# Substitutions in a minibinder against phage tail protein I

The surface this binder covered on phage tail protein I, from Alphaproteobacteria, was mostly helical, with aromatic and aliphatic patches among charged side chains. All structures and binding outcomes here were predicted by modeling, not measured.

Target sequence: MTDDVAALADFPLRLRMASWFSFVGTPLTDAEREDVEEYTQALGLGSLVLAELGDWREVEACIKQTDWDAAWWQAEEDRRKALFEQAQAKVGDMALTRALTNLSDKVSDIVHGAAAVAASRGGVADQGLTRSAAGAATMSAYQAAVEKAADVDVTKKTGGHAFAAKFRLFEAGHWPLCVRAGTFYIF

Starting 68-residue binder: MKKKKPISEPEAKILIRIFKKLGGDDPEVKKIAEKIADDFKDGKVVPSFTELFSIMIKVLANSSKKKE

This is the structural model for those sequences.
Amino acid sequence: MTDDVAALADFPLRLRMASWFSFVGTPLTDAEREDVEEYTQALGLGSLVLAELGDWREVEACIKQTDWDAAWWQAEEDRRKALFEQAQAKVGDMALTRALTNLSDKVSDIVHGAAAVAASRGGVADQGLTRSAAGAATMSAYQAAVEKAADVDVTKKTGGHAFAAKFRLFEAGHWPLCVRAGTFYIF
Amino acid sequence: MKKKKPISEPEAKILIRIFKKLGGDDPEVKKIAEKIADDFKDGKVVPSFTELFSIMIKVLANSSKKKE
């Protein structure tokens, strides 16, 4: 079923090898900071201030805010929509939908367990935060898969791939959370 | 008065599916996810993918714990 889209054939292994939430609350490496920069530049947001969240309660406080940057999520929306249309044209509606559904189901199962473990190590037994973490990771994998399936363009891509960059941050064990007032928040 | 939908039907179905799955039996999650699914079927205004994502993250984070 995920085999219907050749571009996504390596995702099952990537999902198993990812460090899902293992490094939340720890400092980003230089490579991870470069991934943040690639993400923000690819979305046309320019350079943002970086705020590294320290624990699950800081994440919850950030989630509760109502000032998540509208320009940021509009940029993600526009990028994802364009890539989804390109992916449909390349691989067909049914094959793409089947592959993305199967991928999303698989990711959600893996990341829900991983989020629960990471929250427990952080001293938090909060089912809601665990569900929210799993949702964010699942949607990042979805976006990365759409981007990967759409990569039919023969022209070189420069400036990075937004969703691949965000997904690498999740794979590295962090949770890129949101943008607020020119600041990129990551756990 | 026909409007273009901000999210494609296949993507909406996937997002709603994951939202319901992660929310489990939480009644608030079920109510919101079902309302979104019904609004989509009825051709009403449906939030964008990013709006649905934001709703999912926030609603899941606040999902009820089992009562005593």

The binder met the target mainly through its first and third helices. Each step was compared with the parent sequence, the best design up to that point. Substitutions are always in the binder, and three-letter names denote target residues unless marked as the binder's.

## Step 1: arginine 17 to lysine, lysine 58 to phenylalanine

The arginine lay against Thr101 and formed a salt bridge with Asp105, while lysine 58 hydrogen-bonded to the backbone of Ile63 and Gln65. These substitutions seemed to leave predicted affinity lower, and the parent stayed. The new lysine only grazed Asp105, and phenylalanine, which cannot donate side-chain hydrogen bonds, rested on Lys64. Either loss could have mattered.

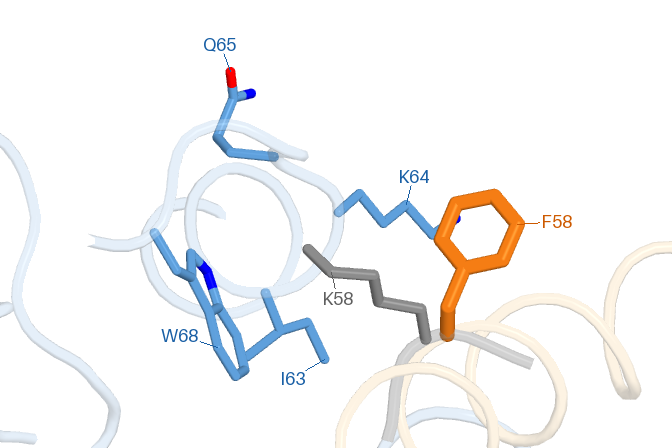
Lysine 58 to phenylalanine near Ile63 and Gln65, with the old side chain gray, the new one orange and target residues blue. Here and below, any dashes link polar atoms that lie close in one sampled model; only those that persist from model to model count as bonds in the text.

## Step 2: glutamate 11 to threonine, alanine 61 to valine

The glutamate paired with Arg80, contacted Phe84 and hydrogen-bonded to Tyr142; the alanine touched Ile63. The predicted call was much weaker binding. Threonine kept only the Tyr142 bond, and valine added Leu129 while other third-helix contacts disappeared. The missing salt bridge, crowding by valine, or both were plausible causes.

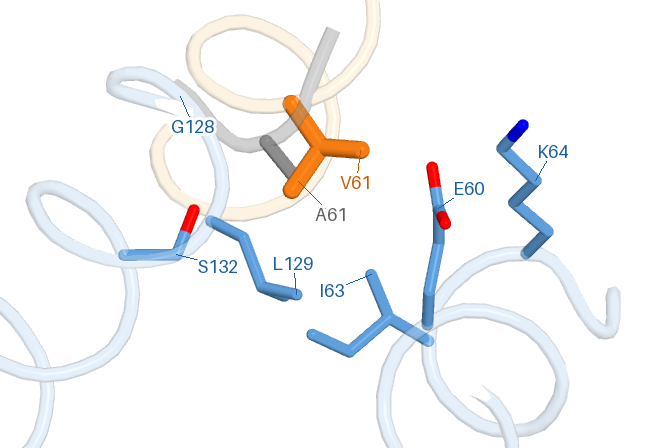
Alanine 61 to valine near Ile63 and Leu129.

## Step 3: glutamate 11 to aspartate, isoleucine 57 to leucine

The glutamate bridged to Arg80, and the isoleucine nestled among Ile63, Ser132, Gly135 and Ala136. With both replaced, the model gave a large loss of binding. Aspartate preserved the polar bonds but not the packing against Phe84 and Tyr142. Leucine traded Ile63 and Gly135 for Trp68. Length and branching apparently mattered even with the chemistry conserved.

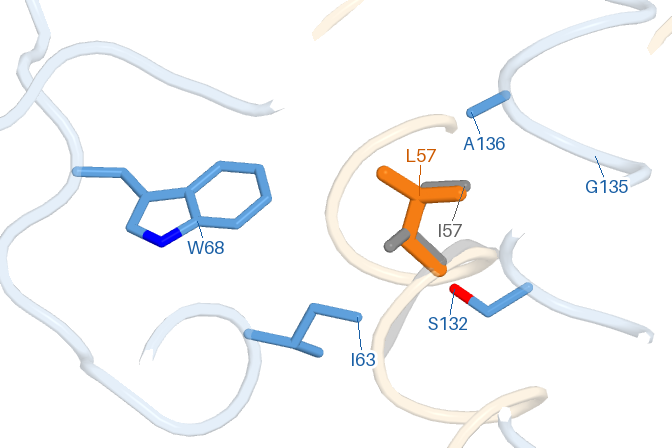
Isoleucine 57 to leucine among Ile63, Trp68 and Ala136.

## Step 4: serine 48 to glycine, leucine 60 to isoleucine

The serine rested on Glu77, the leucine on Arg131 and Ser132. Modeled affinity came out lower. Glycine hardly reached Glu77, and isoleucine shifted from Ser132 to Gly128. The binder's Lys21 also lost its hydrogen bonds to Asp105 and Ser108, suggesting that the whole binder had settled differently.

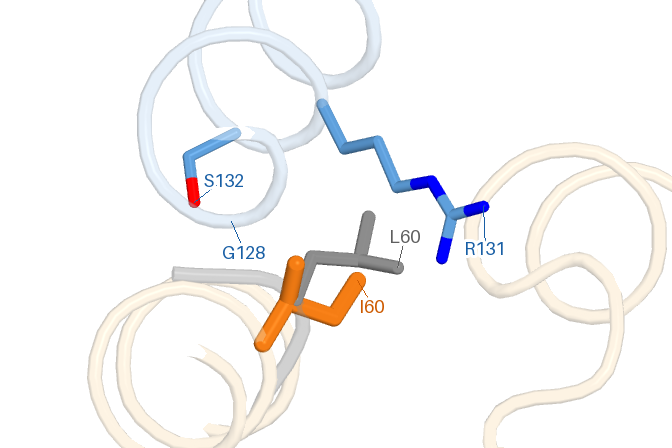
Leucine 60 to isoleucine beside Gly128, Arg131 and Ser132.

## Step 5: lysine 58 to arginine, asparagine 62 to leucine

The lysine bonded to the target's backbone, whereas the asparagine had no lasting partner. The prediction was reduced binding. Leucine found Lys64, but arginine only brushed Ile63 and Thr66. Positive charge alone did not preserve the backbone bonds, which perhaps depended on lysine's geometry.

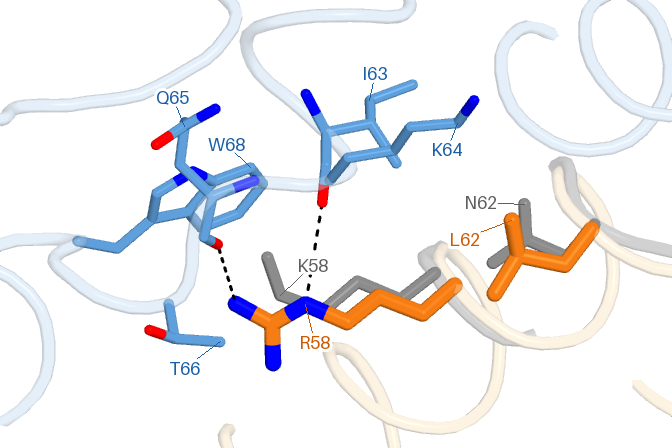
Lysine 58 to arginine and asparagine 62 to leucine near Ile63, Lys64 and Thr66.

## Step 6: serine 48 to aspartate, serine 63 to leucine

Serine 48 sat against Glu77, and serine 63 hydrogen-bonded to Arg131. Taking on this pair brought a steep drop in computed binding. Aspartate put a negative charge beside Glu77, probably causing repulsion, and leucine gave up the Arg131 bond for little packing in return.

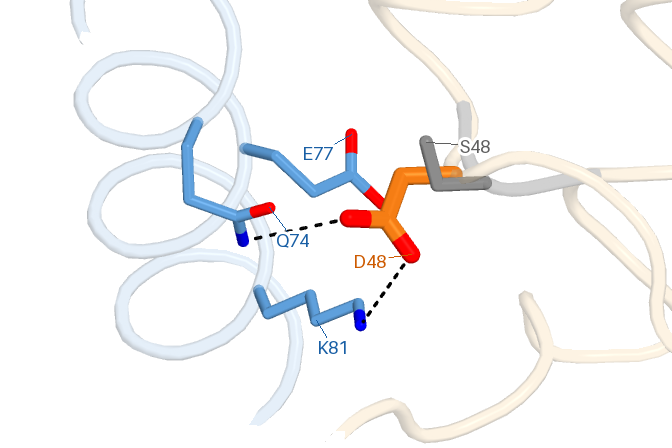
Serine 48 to aspartate beside Glu77.

## Step 7: isoleucine 14 to arginine, isoleucine 57 to threonine

Isoleucine 14 contacted Leu100, Thr101 and Tyr142, and isoleucine 57 lay between Ile63 and Ala136. Predicted affinity ended up far lower. The binder could not be placed reliably, so its new contacts were unknown. Putting charged or polar groups into two largely nonpolar sites was a likely cause.

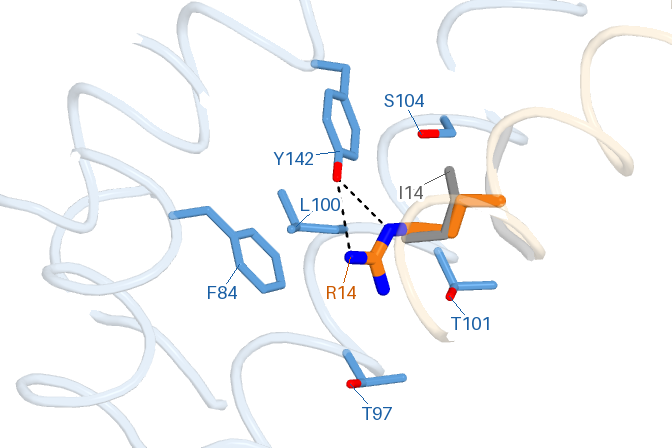
Isoleucine 14 to arginine near Leu100, Thr101 and Tyr142.

## Step 8: threonine 50 to arginine, isoleucine 57 to leucine

The threonine lay against Trp73 and Glu77, and the isoleucine reached from Ile63 to Ala136. The computed verdict was sharply reduced binding. Arginine formed no salt bridge despite the nearby glutamates, leucine touched only Ser132, and the binder's Lys58 lost its bonds to the target backbone. Leucine again looked a poor fit, though it was never tested alone.

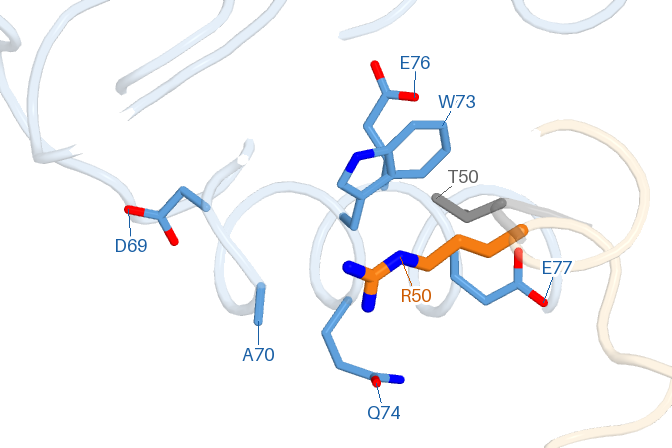
Threonine 50 to arginine near Trp73, Glu76 and Glu77.

## Step 9: isoleucine 18 to threonine, asparagine 62 to phenylalanine

The isoleucine touched Ser104, Thr138 and Met139, while the asparagine had no stable contact. The result was a predicted improvement in binding, and this became the parent sequence. Threonine retained Thr138 and Met139, and phenylalanine spread across Glu60, Ile63 and Lys64. The ring may have helped by covering nonpolar parts of those side chains, but the binder's Asp26 also gained a salt bridge with Arg131, and neither substitution was isolated.

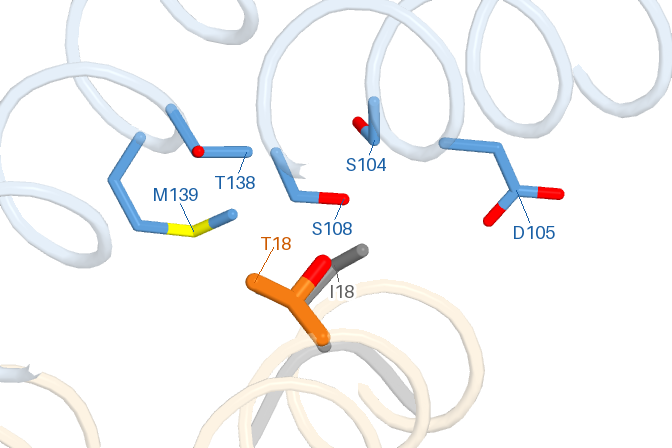
Isoleucine 18 to threonine near Ser104, Thr138 and Met139.

## Step 10: lysine 58 to glutamine, phenylalanine 62 to glutamate

The lysine bonded to Ile63 and Gln65, next to the patch covered by the phenylalanine. The pair appeared to lower modeled affinity, so the parent stayed. Glutamine kept only the Ile63 bond, and glutamate found no steady partner even with Lys64 nearby. A looser hold on this edge probably explained the decline.

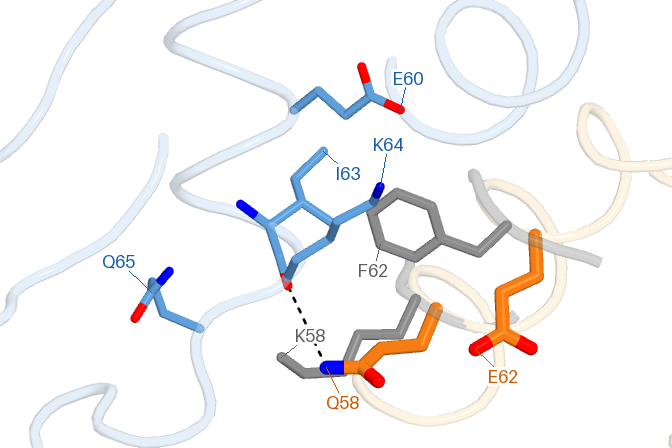
Lysine 58 to glutamine and phenylalanine 62 to glutamate near Glu60, Ile63, Lys64 and Gln65.

## Step 11: threonine 18 to asparagine, phenylalanine 53 to tryptophan

Both original residues touched Met139, the threonine also meeting Thr138 and the phenylalanine Ala136. The predicted call was a major reduction in binding. Asparagine, lacking threonine's methyl group, barely met the surface. Tryptophan reached Gly135, Thr138 and Met139, but the binder's Ile57 lost Ile63, so the larger ring may have displaced its helix.

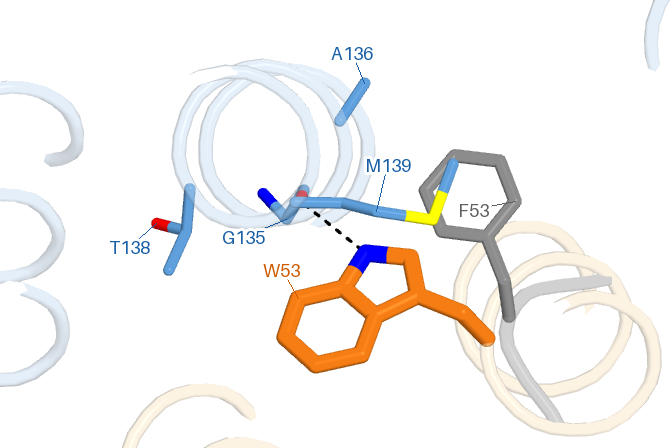
Phenylalanine 53 to tryptophan near Gly135, Thr138 and Met139.

## Step 12: lysine 21 to glutamine, alanine 61 to valine

The lysine paired with Asp109 and hydrogen-bonded to Ser108 and the Asp105 backbone; the alanine's backbone bonded to Ser132. With these substitutions, binding was expected to fall greatly. No trustworthy pose emerged. Glutamine removed a charge suited to an acidic patch, and valine may again have been too bulky.

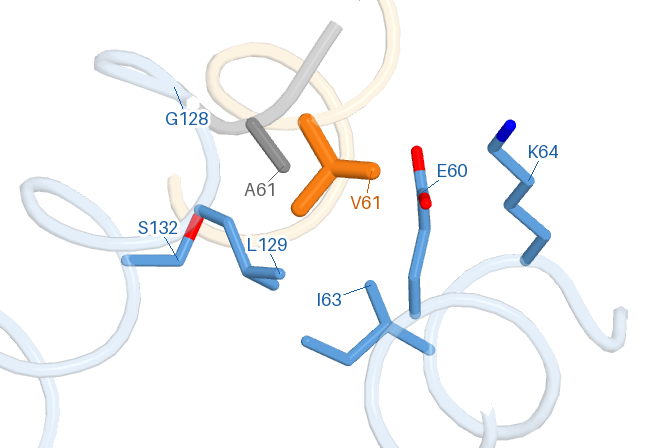
Alanine 61 to valine near Ile63, Leu129 and Ser132.

## Step 13: leucine 60 to threonine, phenylalanine 62 to aspartate

The leucine lay on Arg131 and Ser132, the phenylalanine on Glu60, Ile63 and Lys64. Computed affinity was left much lower. Threonine moved to Gln127 and Gly128, and aspartate made no lasting contact. Shrinking both hydrophobic side chains likely loosened this end of the helix.

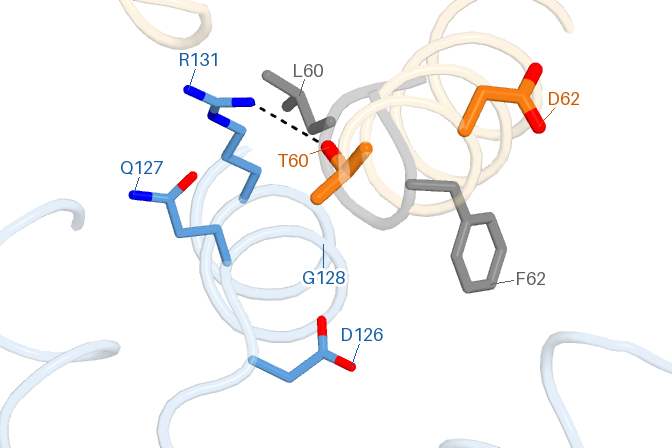
Leucine 60 to threonine and phenylalanine 62 to aspartate, with Gln127, Gly128 and Arg131 drawn and the old binder overlaid on the new pose.

## Step 14: threonine 50 to serine, serine 54 to isoleucine

Both original residues touched Trp73, and the threonine also met Glu77. The prediction was enhanced binding, making this the new parent. Serine added hydrogen bonds to Glu77 and the Trp73 backbone, while isoleucine spanned Trp68 and Trp73. A better-placed hydroxyl and fuller coverage of the aromatic rings could each have contributed.

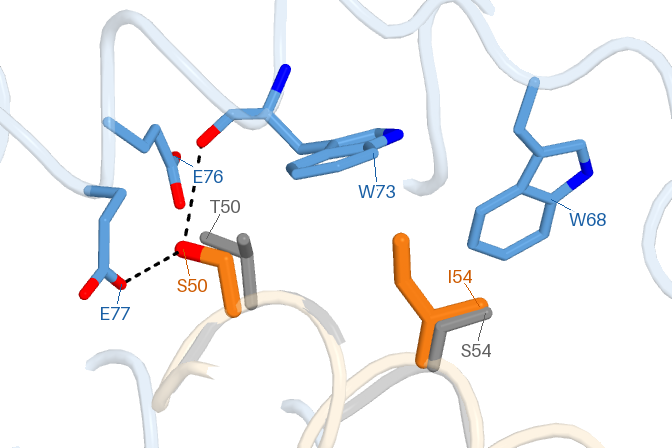
Threonine 50 to serine and serine 54 to isoleucine near Trp68, Trp73 and Glu77.

## Step 15: serine 8 to proline, phenylalanine 53 to isoleucine

The serine only skimmed Phe84, and the phenylalanine contacted Ala136 and Met139. Together the substitutions gave a modeled gain in binding, and both were carried forward. Proline settled against Phe84, a natural partner for its ring. Isoleucine kept only Met139, but the binder's Lys58 now packed against Ile63 and Trp68, so reduced bulk perhaps let the helix seat better.

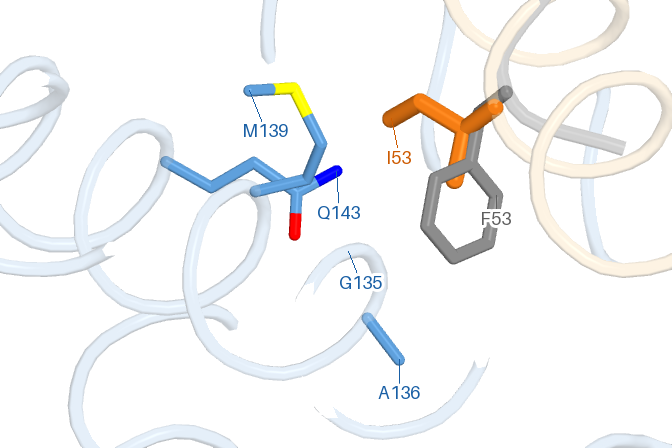
Phenylalanine 53 to isoleucine near Ala136 and Met139.

## Step 16: lysine 5 to asparagine, serine 64 to aspartate

The lysine grazed Lys81, and the serine grazed Asp126 and Gly128. Predicted affinity stayed about where it was, and the parent was retained. Asparagine had no regular contact and aspartate only brushed Gln127 and Arg131, consistent with both positions being peripheral.

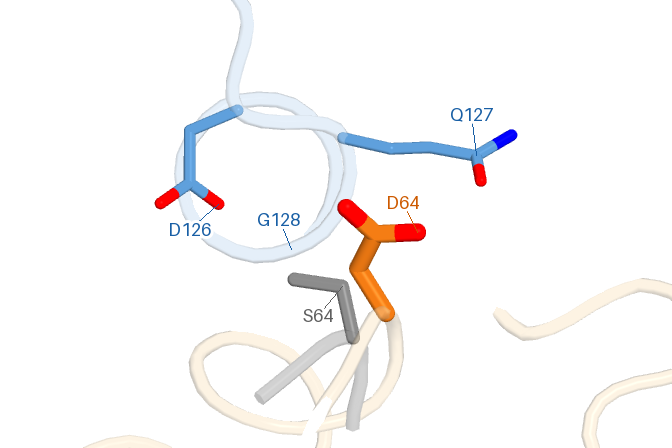
Serine 64 to aspartate near Asp126, Gln127 and Gly128.

## Step 17: proline 6 to lysine, glutamate 34 to aspartate

The proline scarcely reached Lys81, and the glutamate, on the second helix, had no steady target contact. The computed call was essentially unchanged binding, so neither substitution was kept. Neither new residue engaged the target, which probably left little to gain or lose.

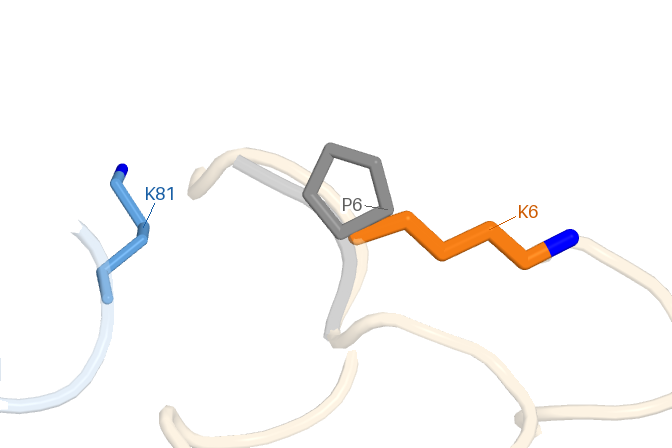
Proline 6 to lysine near Lys81.

## The resulting design

The best design came from step 15 and also carried the substitutions from steps 9 and 14. Its interface was modeled with confidence, and its predicted binding was far better than the starting binder's.

Final sequence: MKKKKPIPEPEAKILIRTFKKLGGDDPEVKKIAEKIADDFKDGKVVPSFSELIIIMIKVLAFSSKKKE

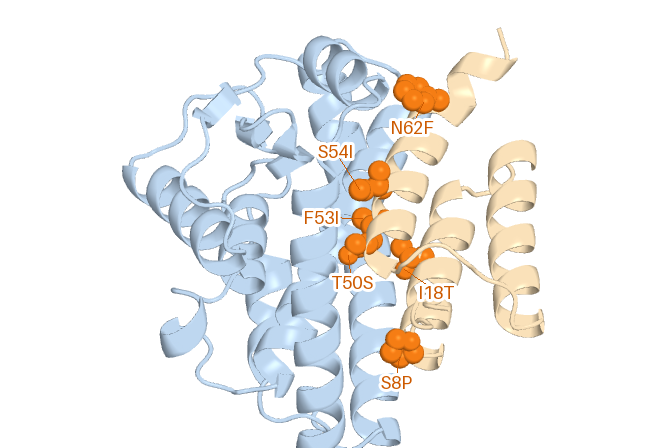
The final complex, with the target pale blue, the binder pale orange and side chains differing from the start as orange spheres.

## What the target wanted

Since substitutions came in pairs, single-position preferences remained inferences. Along the binder's first helix, the predictions favored glutamate 11 against Arg80 and Tyr142, isoleucine 14 against Leu100, compact threonine 18 beside Met139, and arginine 17 and lysine 21 facing Asp105 and Asp109. Proline 8, just before that helix, covered Phe84.

Along the third helix, they favored a small hydroxyl at 50 for Glu77, isoleucines at 53, 54 and 57 for Met139, the two tryptophans and Ile63, and lysine 58 for the target's backbone. Leucine 60, a small residue at 61 and phenylalanine 62 completed that edge. The binder's Phe49 lay against Arg80 and Tyr142 but was never varied.

The predictions argued against acids at binder positions 48 and 62, extra bulk at 53 and 61, and polar replacements at 14 and 57. Even conservative swaps at 11, 17, 57, 58 and 60 appeared only in designs predicted to bind less well.